# Designing a minibinder for a fluoroacetyl-CoA-specific thioesterase-like protein

How can a small protein grip a surface that mixes greasy side chains, charged groups and the exposed backbone of a β-strand? Nonpolar surfaces favor burial, while polar groups that lose their water need new partners. A site on a fluoroacetyl-CoA-specific thioesterase-like domain-containing protein from Actinomycetota poses this problem to a 64-residue minibinder. Every structure and binding outcome described here is computed rather than measured.

The target sequence is: MTVETGMRGEATLVVTEADTACALGSGDIDVLGTPRLIALCEEATMAALVGSLEANSSSVGMRIRVDHLQPTPVGAQVSAEATLEKIDGRRLTFTVSVSDSGGLVAAGKITRVLIDRDKFMGKCCSTN

The starting binder sequence is: QNVEVIAFDPFPKGVKSYEEWVQLNRNMFKEFLKEGFVSEEDEPIFESSLKFFKKNIEIRIAQQ

Here is the predicted structure of the unmutated complex.
């Protein structure tokens, strides 16, 4: 199992009423809410690592910096892409972007940290 | 809009309440503080991030 820069992952979403800024408390309109967009970007970073981690390892997102640039309405599809840009020990830095049929919707960076699965399960019973 | 958050599991599985999710995230923050991945300066951003995700977490739990 090896983690290498250049690894890529994707995640997609068709926006529903439950995903909107109104539903998520980030606004009062029926467009994709930023909390859900960030979660989609996290999904893309996890997808980039599929098959690359040791059996007793996992990862958790830690820090997200994202510019949410364009609204996306209910019923539209968005796609997030993540590329692993830097490996610094257990710290993994991804560049992420989100697009819909109109072009770029968001861009930013996500940091994930490699963790020992058994150690984390013993503390909080939570993993990605 | 520029957004910066610190949160560890915005799409949980098996979590039964927002309060449980918050406790798990607090436990993770404490561990990462010990290991040097976050600092005490990050605590205000972390606390606001818990609120930022609240409705997303509640909706996820309701969909289980």

The binder meets the target with an N-terminal strand, two helices and their connecting loops. Each step mutates the parent, meaning the best design so far, and is compared with it. Mutations always refer to the binder.

## Phe8Met/Leu24His

What follows from putting methionine in the loop after the strand and histidine in the first helix?

The pair is predicted to diminish binding, so the starting design remains the parent. Phe8 rests against target Met62, whereas Met8 only grazes target Gly61 and Glu42. Position 24 stays at the fringe, near target Cys124, with either side chain. Losing the ring's nonpolar contact is a plausible cause, although neither mutation is tested alone here.

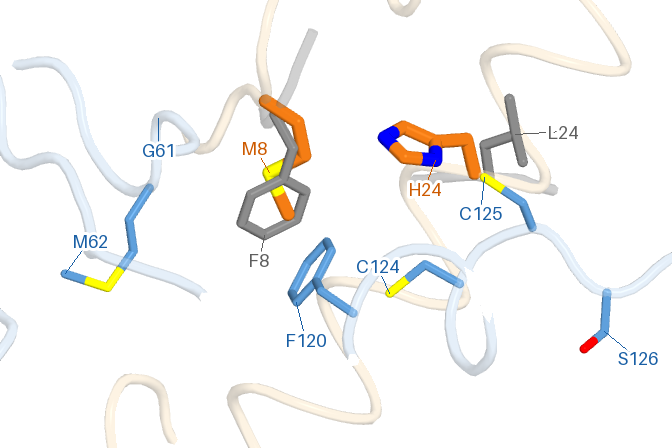
Phe8Met/Leu24His near target Gly61, Met62, Phe120 and Cys124, with old side chains gray, new ones orange and target residues blue. Each close-up shows one of several predicted models, with close polar atoms joined by dashes; the discussion ignores those that don't recur across predictions.

## Met28Leu/Asn56Tyr

How does the binder respond to Met28Leu in its first helix and Asn56Tyr in its second?

Computed binding is about the same, and neither is kept. Leu28 covers target Phe120 and Cys124 as methionine does. Tyr56 retains target Leu24 but trades Pro35 for Arg36 and Ala39, while binder Phe11 loses Arg36. The larger ring seems to redistribute contact with little net benefit.

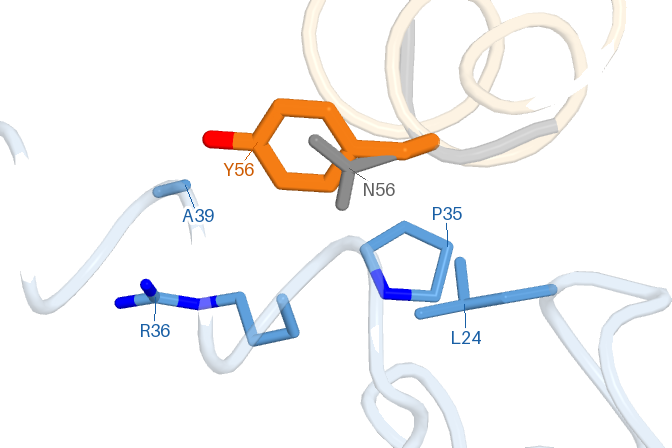
Asn56Tyr with target Leu24, Pro35, Arg36 and Ala39.

## Asp9Leu/Glu31Tyr

What happens when two acidic residues give way to leucine and tyrosine?

The change is predicted to be harmless but no improvement, and the parent stays. Loop residue Asp9 has no steady partner, whereas Leu9 reaches target Glu42. In the first helix, Tyr31 adds target Phe120 and Cys124 to the Lys123 that glutamate touches. Meanwhile, binder Pro10 shifts from target Glu42 to Met46 and Phe11 loses target Arg36 and Ala39, which may offset the gains.

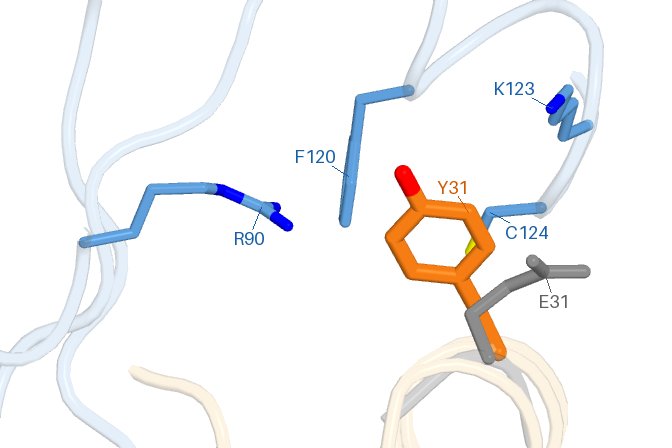
Glu31Tyr with target Arg90, Phe120, Lys123 and Cys124.

## Phe32Gln/Phe53Asp

What is the effect of replacing a phenylalanine in each helix with a polar residue?

Computed binding goes down sharply, and the variant is dropped. In the parent, Phe32 sits in a hydrophobic patch of target Val60, Met62, Val113, Ile115 and Phe120, while Phe53 lies against target Pro35 and Ile38. The variant cannot be placed reliably, so its contacts are unknown. Burying an amide or a carboxylate against such surfaces should be costly, but either mutation could be responsible.

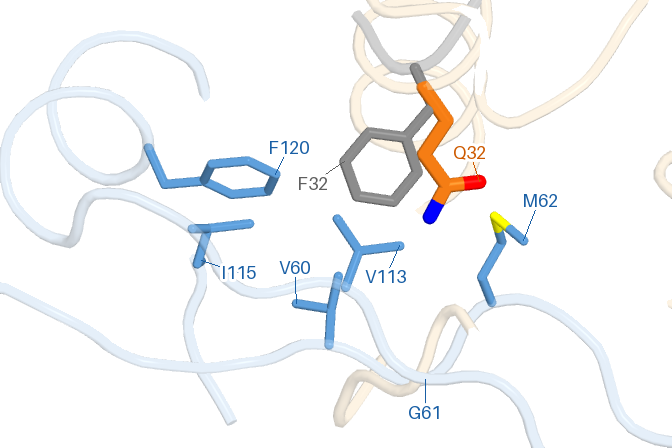
Phe32Gln, laid onto the parent's pose, with target Val60, Met62, Val113, Ile115 and Phe120.

## Phe8Thr/Phe53Leu

How do threonine at position 8 and leucine at position 53 compare with the phenylalanines?

This variant is a far poorer predicted binder and is discarded. Again, no trustworthy binding arrangement emerges. Threonine offers much less surface than Phe8 presents to target Met62, and leucine, though hydrophobic, lacks the flat ring that meets target Pro35 and Ile38. Size and shape may matter, but the two effects cannot be separated.

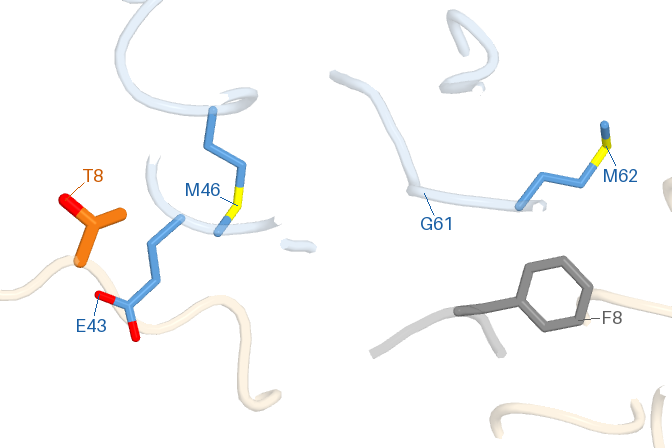
Phe8Thr, laid onto the parent's pose, with target Glu43, Met46, Gly61 and Met62.

## Ala7Val/Phe11His

What do valine at the end of the strand and histidine in the following loop do?

Together they are predicted to boost binding, and this design becomes the parent. Ala7 only skims the target strand, whereas Val7 forms a backbone hydrogen bond with target Met62. Valine favors strand geometry, which may help extend the pairing. His11 keeps target Ala39 and exchanges Arg36 for Glu43, an acidic neighbor suited to a polar ring. Elsewhere, binder Phe32 loses target Met62 and Phe52 loses target Ile38. The credit belongs to the pair.

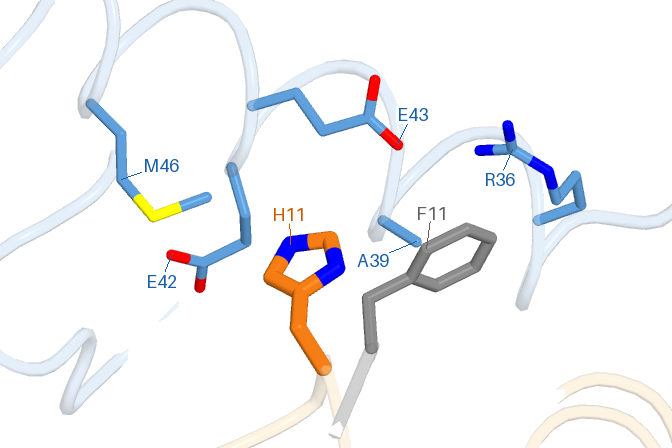
Phe11His with target Arg36, Ala39, Glu42, Glu43 and Met46.

## Val5Ala

Does shortening a side chain in the middle of the strand matter?

The variant ranks about the same and is not adopted. Ala5 keeps both the backbone hydrogen bond and the contact with target Ile64, suggesting that valine's extra methyl groups are dispensable. Nearby, binder Gln1 gains a hydrogen bond to target Thr34, Val3 moves from target Thr34 to Ile38, and Glu4 loses its salt bridge with target Arg63.

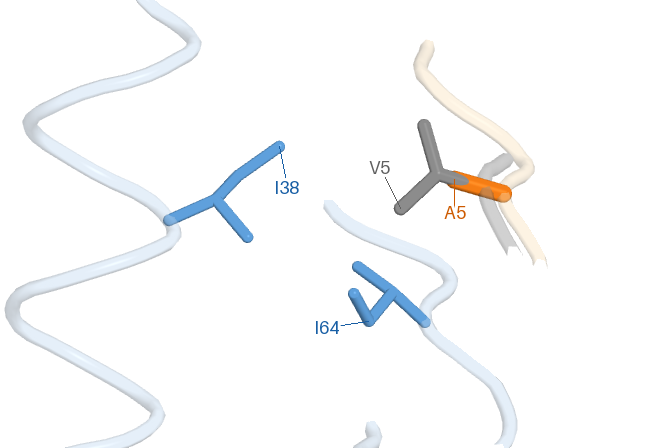
Val5Ala with target Ile38 and Ile64.

## Val5Ala/Pro10Leu

What if Val5Ala is combined with leucine in place of the loop's Pro10?

Computed binding goes up, and both mutations are carried forward. The strand adjusts as in the previous step. Leu10 touches target Ala39 as well as the Glu42 that proline meets, and binder Phe37 gains a backbone hydrogen bond with target Arg63. Since Val5Ala alone is neutral, Pro10Leu probably drives the gain, perhaps through longer nonpolar reach and a less constrained backbone.

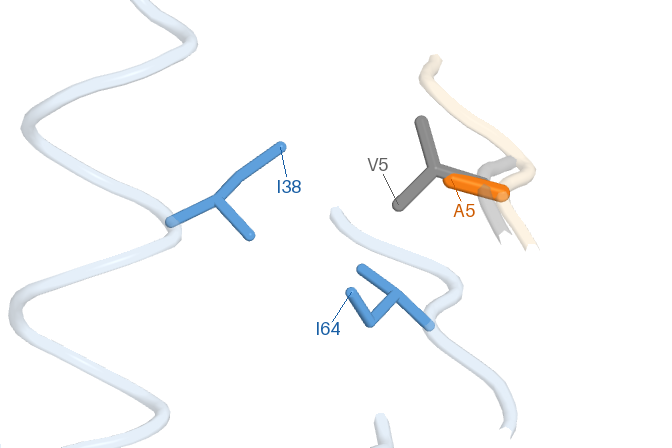
Val5Ala with target Ile38 and Ile64.

## Phe37Trp

How does a larger ring fare in the loop between the helices?

Predicted binding is essentially unchanged, so Phe37 stays. Trp37 meets the same target residues, Met62, Arg90, Arg91 and Val113, and preserves the backbone hydrogen bond with Arg63. Binder Phe32 trades target Ile115 for Met62, and Met28 gains target Cys125. There appears to be room for an indole but little reward for it.

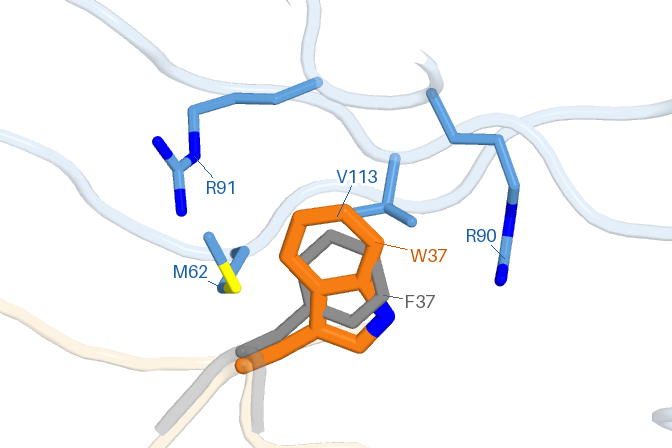
Phe37Trp with target Met62, Arg90, Arg91 and Val113.

## Asp9Gly

What comes of removing the side chain at loop position 9?

Asp9Gly is predicted to be helpful and joins the parent. Aspartate has no stable contact, and glycine only brushes target Glu42, Val60 and Gly61. Binder Phe32 regains target Met62, while Ile59 loses target Ala18. These contacts do not clearly explain the gain. Removing a negative charge near target Glu42 could help, but Asp9Leu also removes it, without benefit in its earlier pairing. Glycine's backbone freedom may therefore be what lets the loop settle.

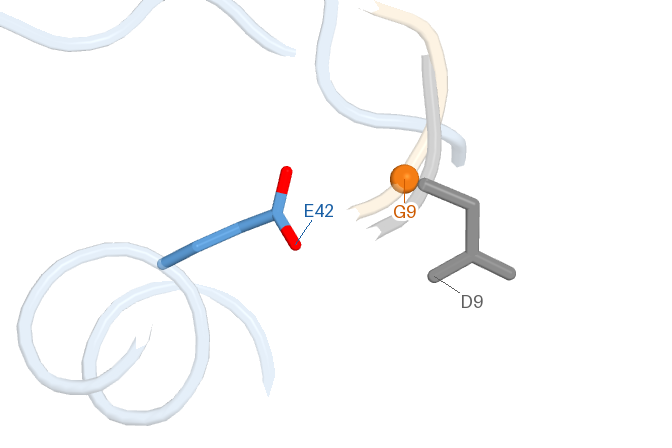
Asp9Gly with target Glu42.

## Asn27Met

What does a longer, nonpolar side chain do at position 27 of the first helix?

Computed binding holds roughly level, and the mutation is left out. Asn27 has no lasting contact in this parent, and Met27 just reaches target Phe120. Binder Met28 loses target Cys124 and Ile59 loses target Ala23. The position seems too peripheral for methionine to bury much surface.

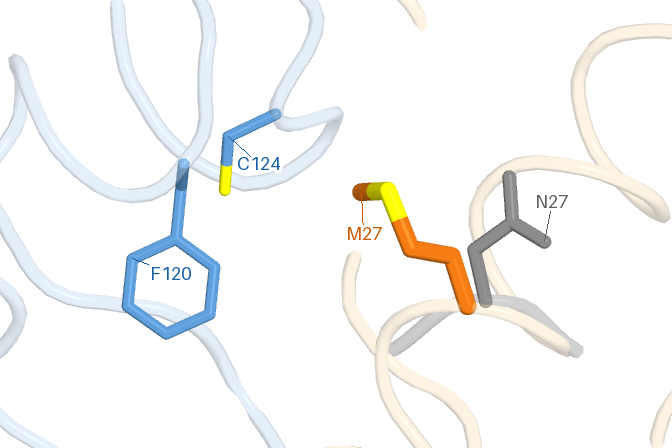
Asn27Met with target Phe120 and Cys124.

## Val3Tyr/Met28Val

What results from enlarging strand position 3 while shrinking helix position 28?

The design is a similar predicted binder, so the parent is retained. Tyr3 keeps the backbone hydrogen bond with target Val66 but exchanges Ile38 for Thr34 and His68, and binder Gln1 loses its hold on target Thr34. Val28 still touches target Phe120 and Cys124. Both positions appear tolerant, though opposing effects could cancel.

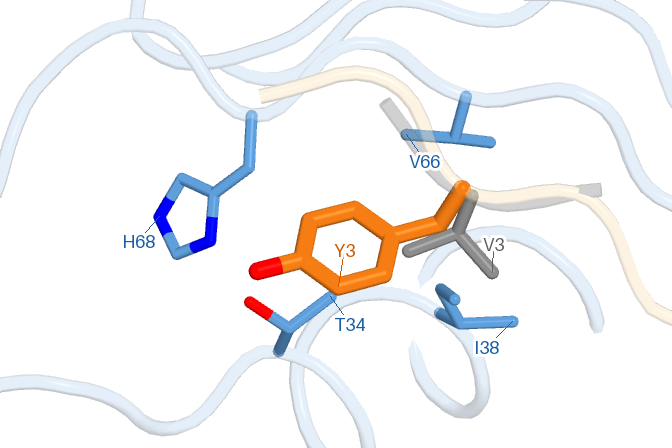
Val3Tyr with target Thr34, Ile38, Val66 and His68.

## Gln63His

How does histidine near the end of the second helix affect the design?

It is predicted to make little difference and is not kept. Either side chain only glances off target Ala18, while binder Ile59 shifts from target Ala23 to Ala18. Exchanging polar residues at the rim probably changes little of what is buried.

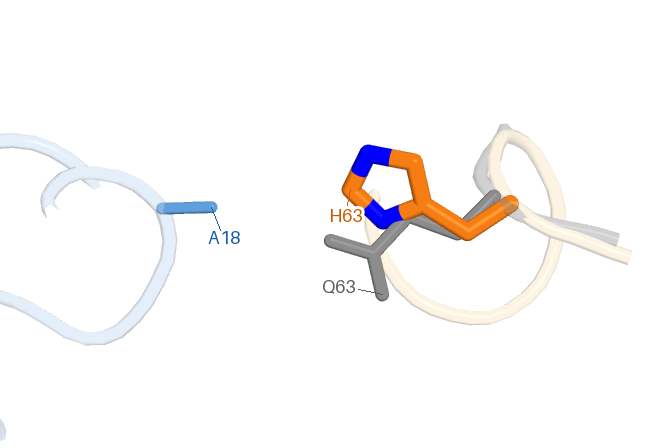
Gln63His with target Ala18.

## Met28Leu

What does Met28Leu do on its own?

It ranks alongside the parent, which keeps its methionine. Leu28 holds target Phe120 but loses Cys124, and binder Phe32 slips off target Met62. With the earlier leucine and valine variants, this suggests that several aliphatic shapes can cover target Phe120.

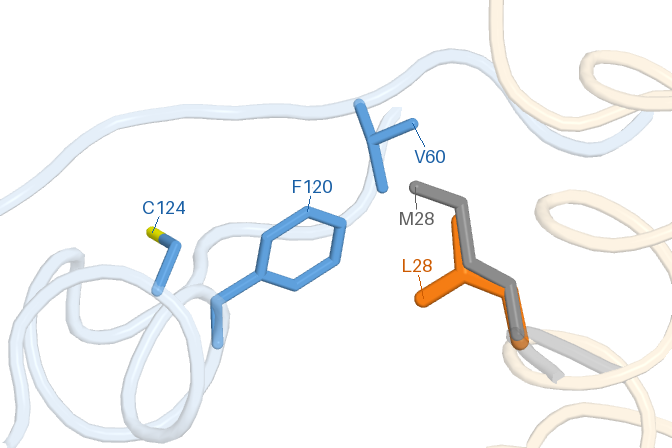
Met28Leu with target Val60, Phe120 and Cys124.

## Phe37Tyr

What is the effect of adding a hydroxyl to the ring at position 37?

The mutation is predicted to be neutral and is not carried forward. Tyr37 preserves phenylalanine's contacts and adds a hydrogen bond with target Arg90. That bond may merely replace ones both groups would make with water, leaving little net gain.

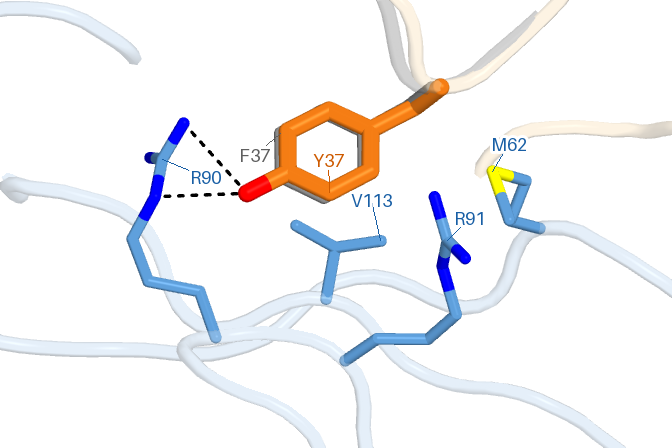
Phe37Tyr with target Met62, Arg90, Arg91 and Val113.

## Leu24Ala/Gly36Phe

How does the binder fare with less bulk in the first helix and more in the loop that follows?

Computed binding hardly moves, and the parent stands. Ala24 gives up leucine's faint contact with target Cys124 and Cys125, while Phe36, like glycine, only skirts target Arg91. Neither position seems to bear much load. This also hints that Phe8Met caused the loss in the first step, although histidine at position 24 could carry its own cost.

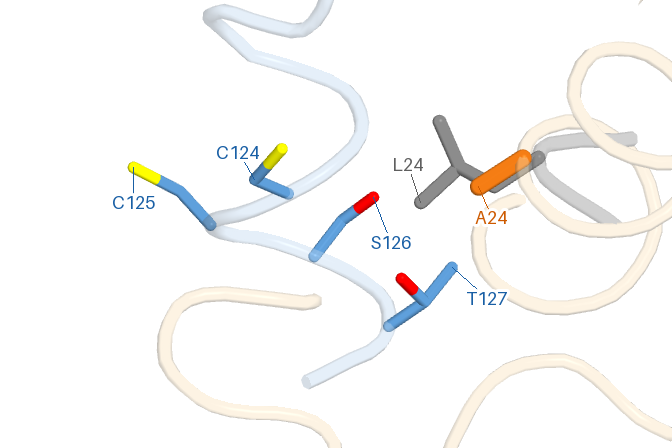
Leu24Ala with target Cys124, Cys125, Ser126 and Thr127.

## Leu10Pro/Phe53Tyr

What happens when proline returns to position 10 and the ring at position 53 gains a hydroxyl?

The variant ranks far worse, and neither mutation is kept. In this parent, Leu10 touches target Ile38, Ala39 and Glu42 and makes a backbone hydrogen bond with Glu42. Proline, which has no amide hydrogen, retains only the contact with Glu42. Tyr53 keeps target Pro35 but loses Ile38. Binder Phe52 picks up target Ile38 and Arg60 forms a salt bridge with target Asp19, evidently without compensating. The reversal fits the earlier gain from Pro10Leu, but tyrosine may share the blame.

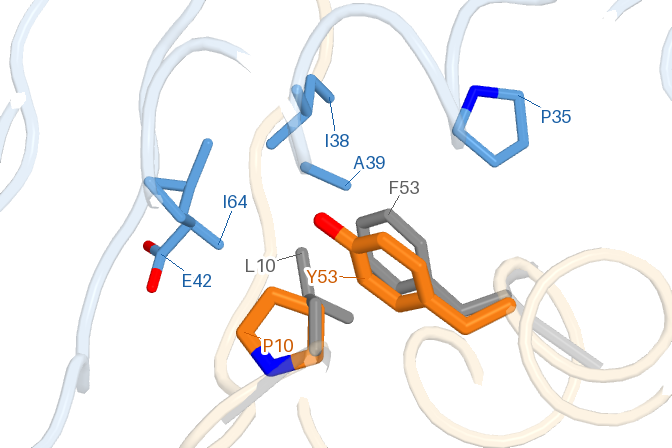
Leu10Pro/Phe53Tyr with target Pro35, Ile38, Ala39, Glu42 and Ile64.

## The resulting design

The best design carries Val5Ala/Ala7Val/Asp9Gly/Pro10Leu/Phe11His. It is a far better predicted binder than the start, with a confidently modelled interface.

Its sequence is: QNVEAIVFGLHPKGVKSYEEWVQLNRNMFKEFLKEGFVSEEDEPIFESSLKFFKKNIEIRIAQQ

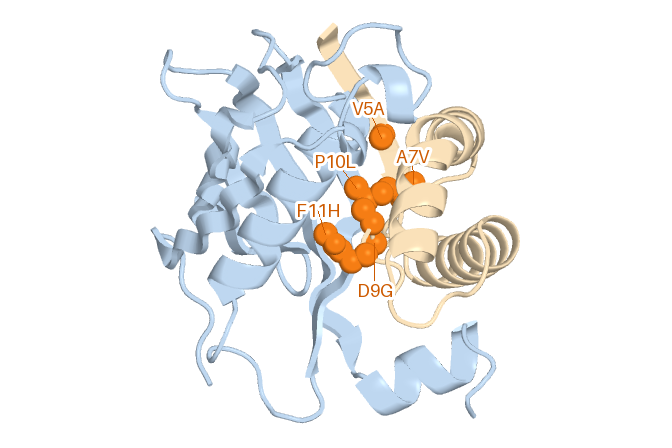
The whole final complex, with the target pale blue, the binder pale orange and side chains that differ from the start as orange spheres.

## What this target wants from a binder

The predictions favor a strand whose positions 1, 3, 5 and 7 pair through the backbone with target His68, Val66, Ile64 and Met62. Alanine suffices at position 5, and valine suits position 7. In the following loop they favor glycine at 9, leucine at 10 against target Ile38, Ala39 and Glu42, and histidine at 11, which in the final model hydrogen-bonds to target Glu42 and the Ala39 backbone.

Aromatic side chains appear to anchor the rest: binder Phe8 on target Met62, Phe32 in the patch around target Val113 and Phe120, and Phe53 on target Pro35 and Ile38. Position 37 accepts phenylalanine, tyrosine or tryptophan, and position 28 accepts several aliphatic residues. Binder Glu35 and Asp42 form salt bridges with target Arg90 and Arg63, though their value is untested.

The predictions argue against proline at position 10 and against replacing Phe8, Phe32 or Phe53, with the caveat that these rings are only ever changed alongside another mutation. Extra bulk at the rim, or a lone added hydrogen bond at position 37, brings no clear computed benefit.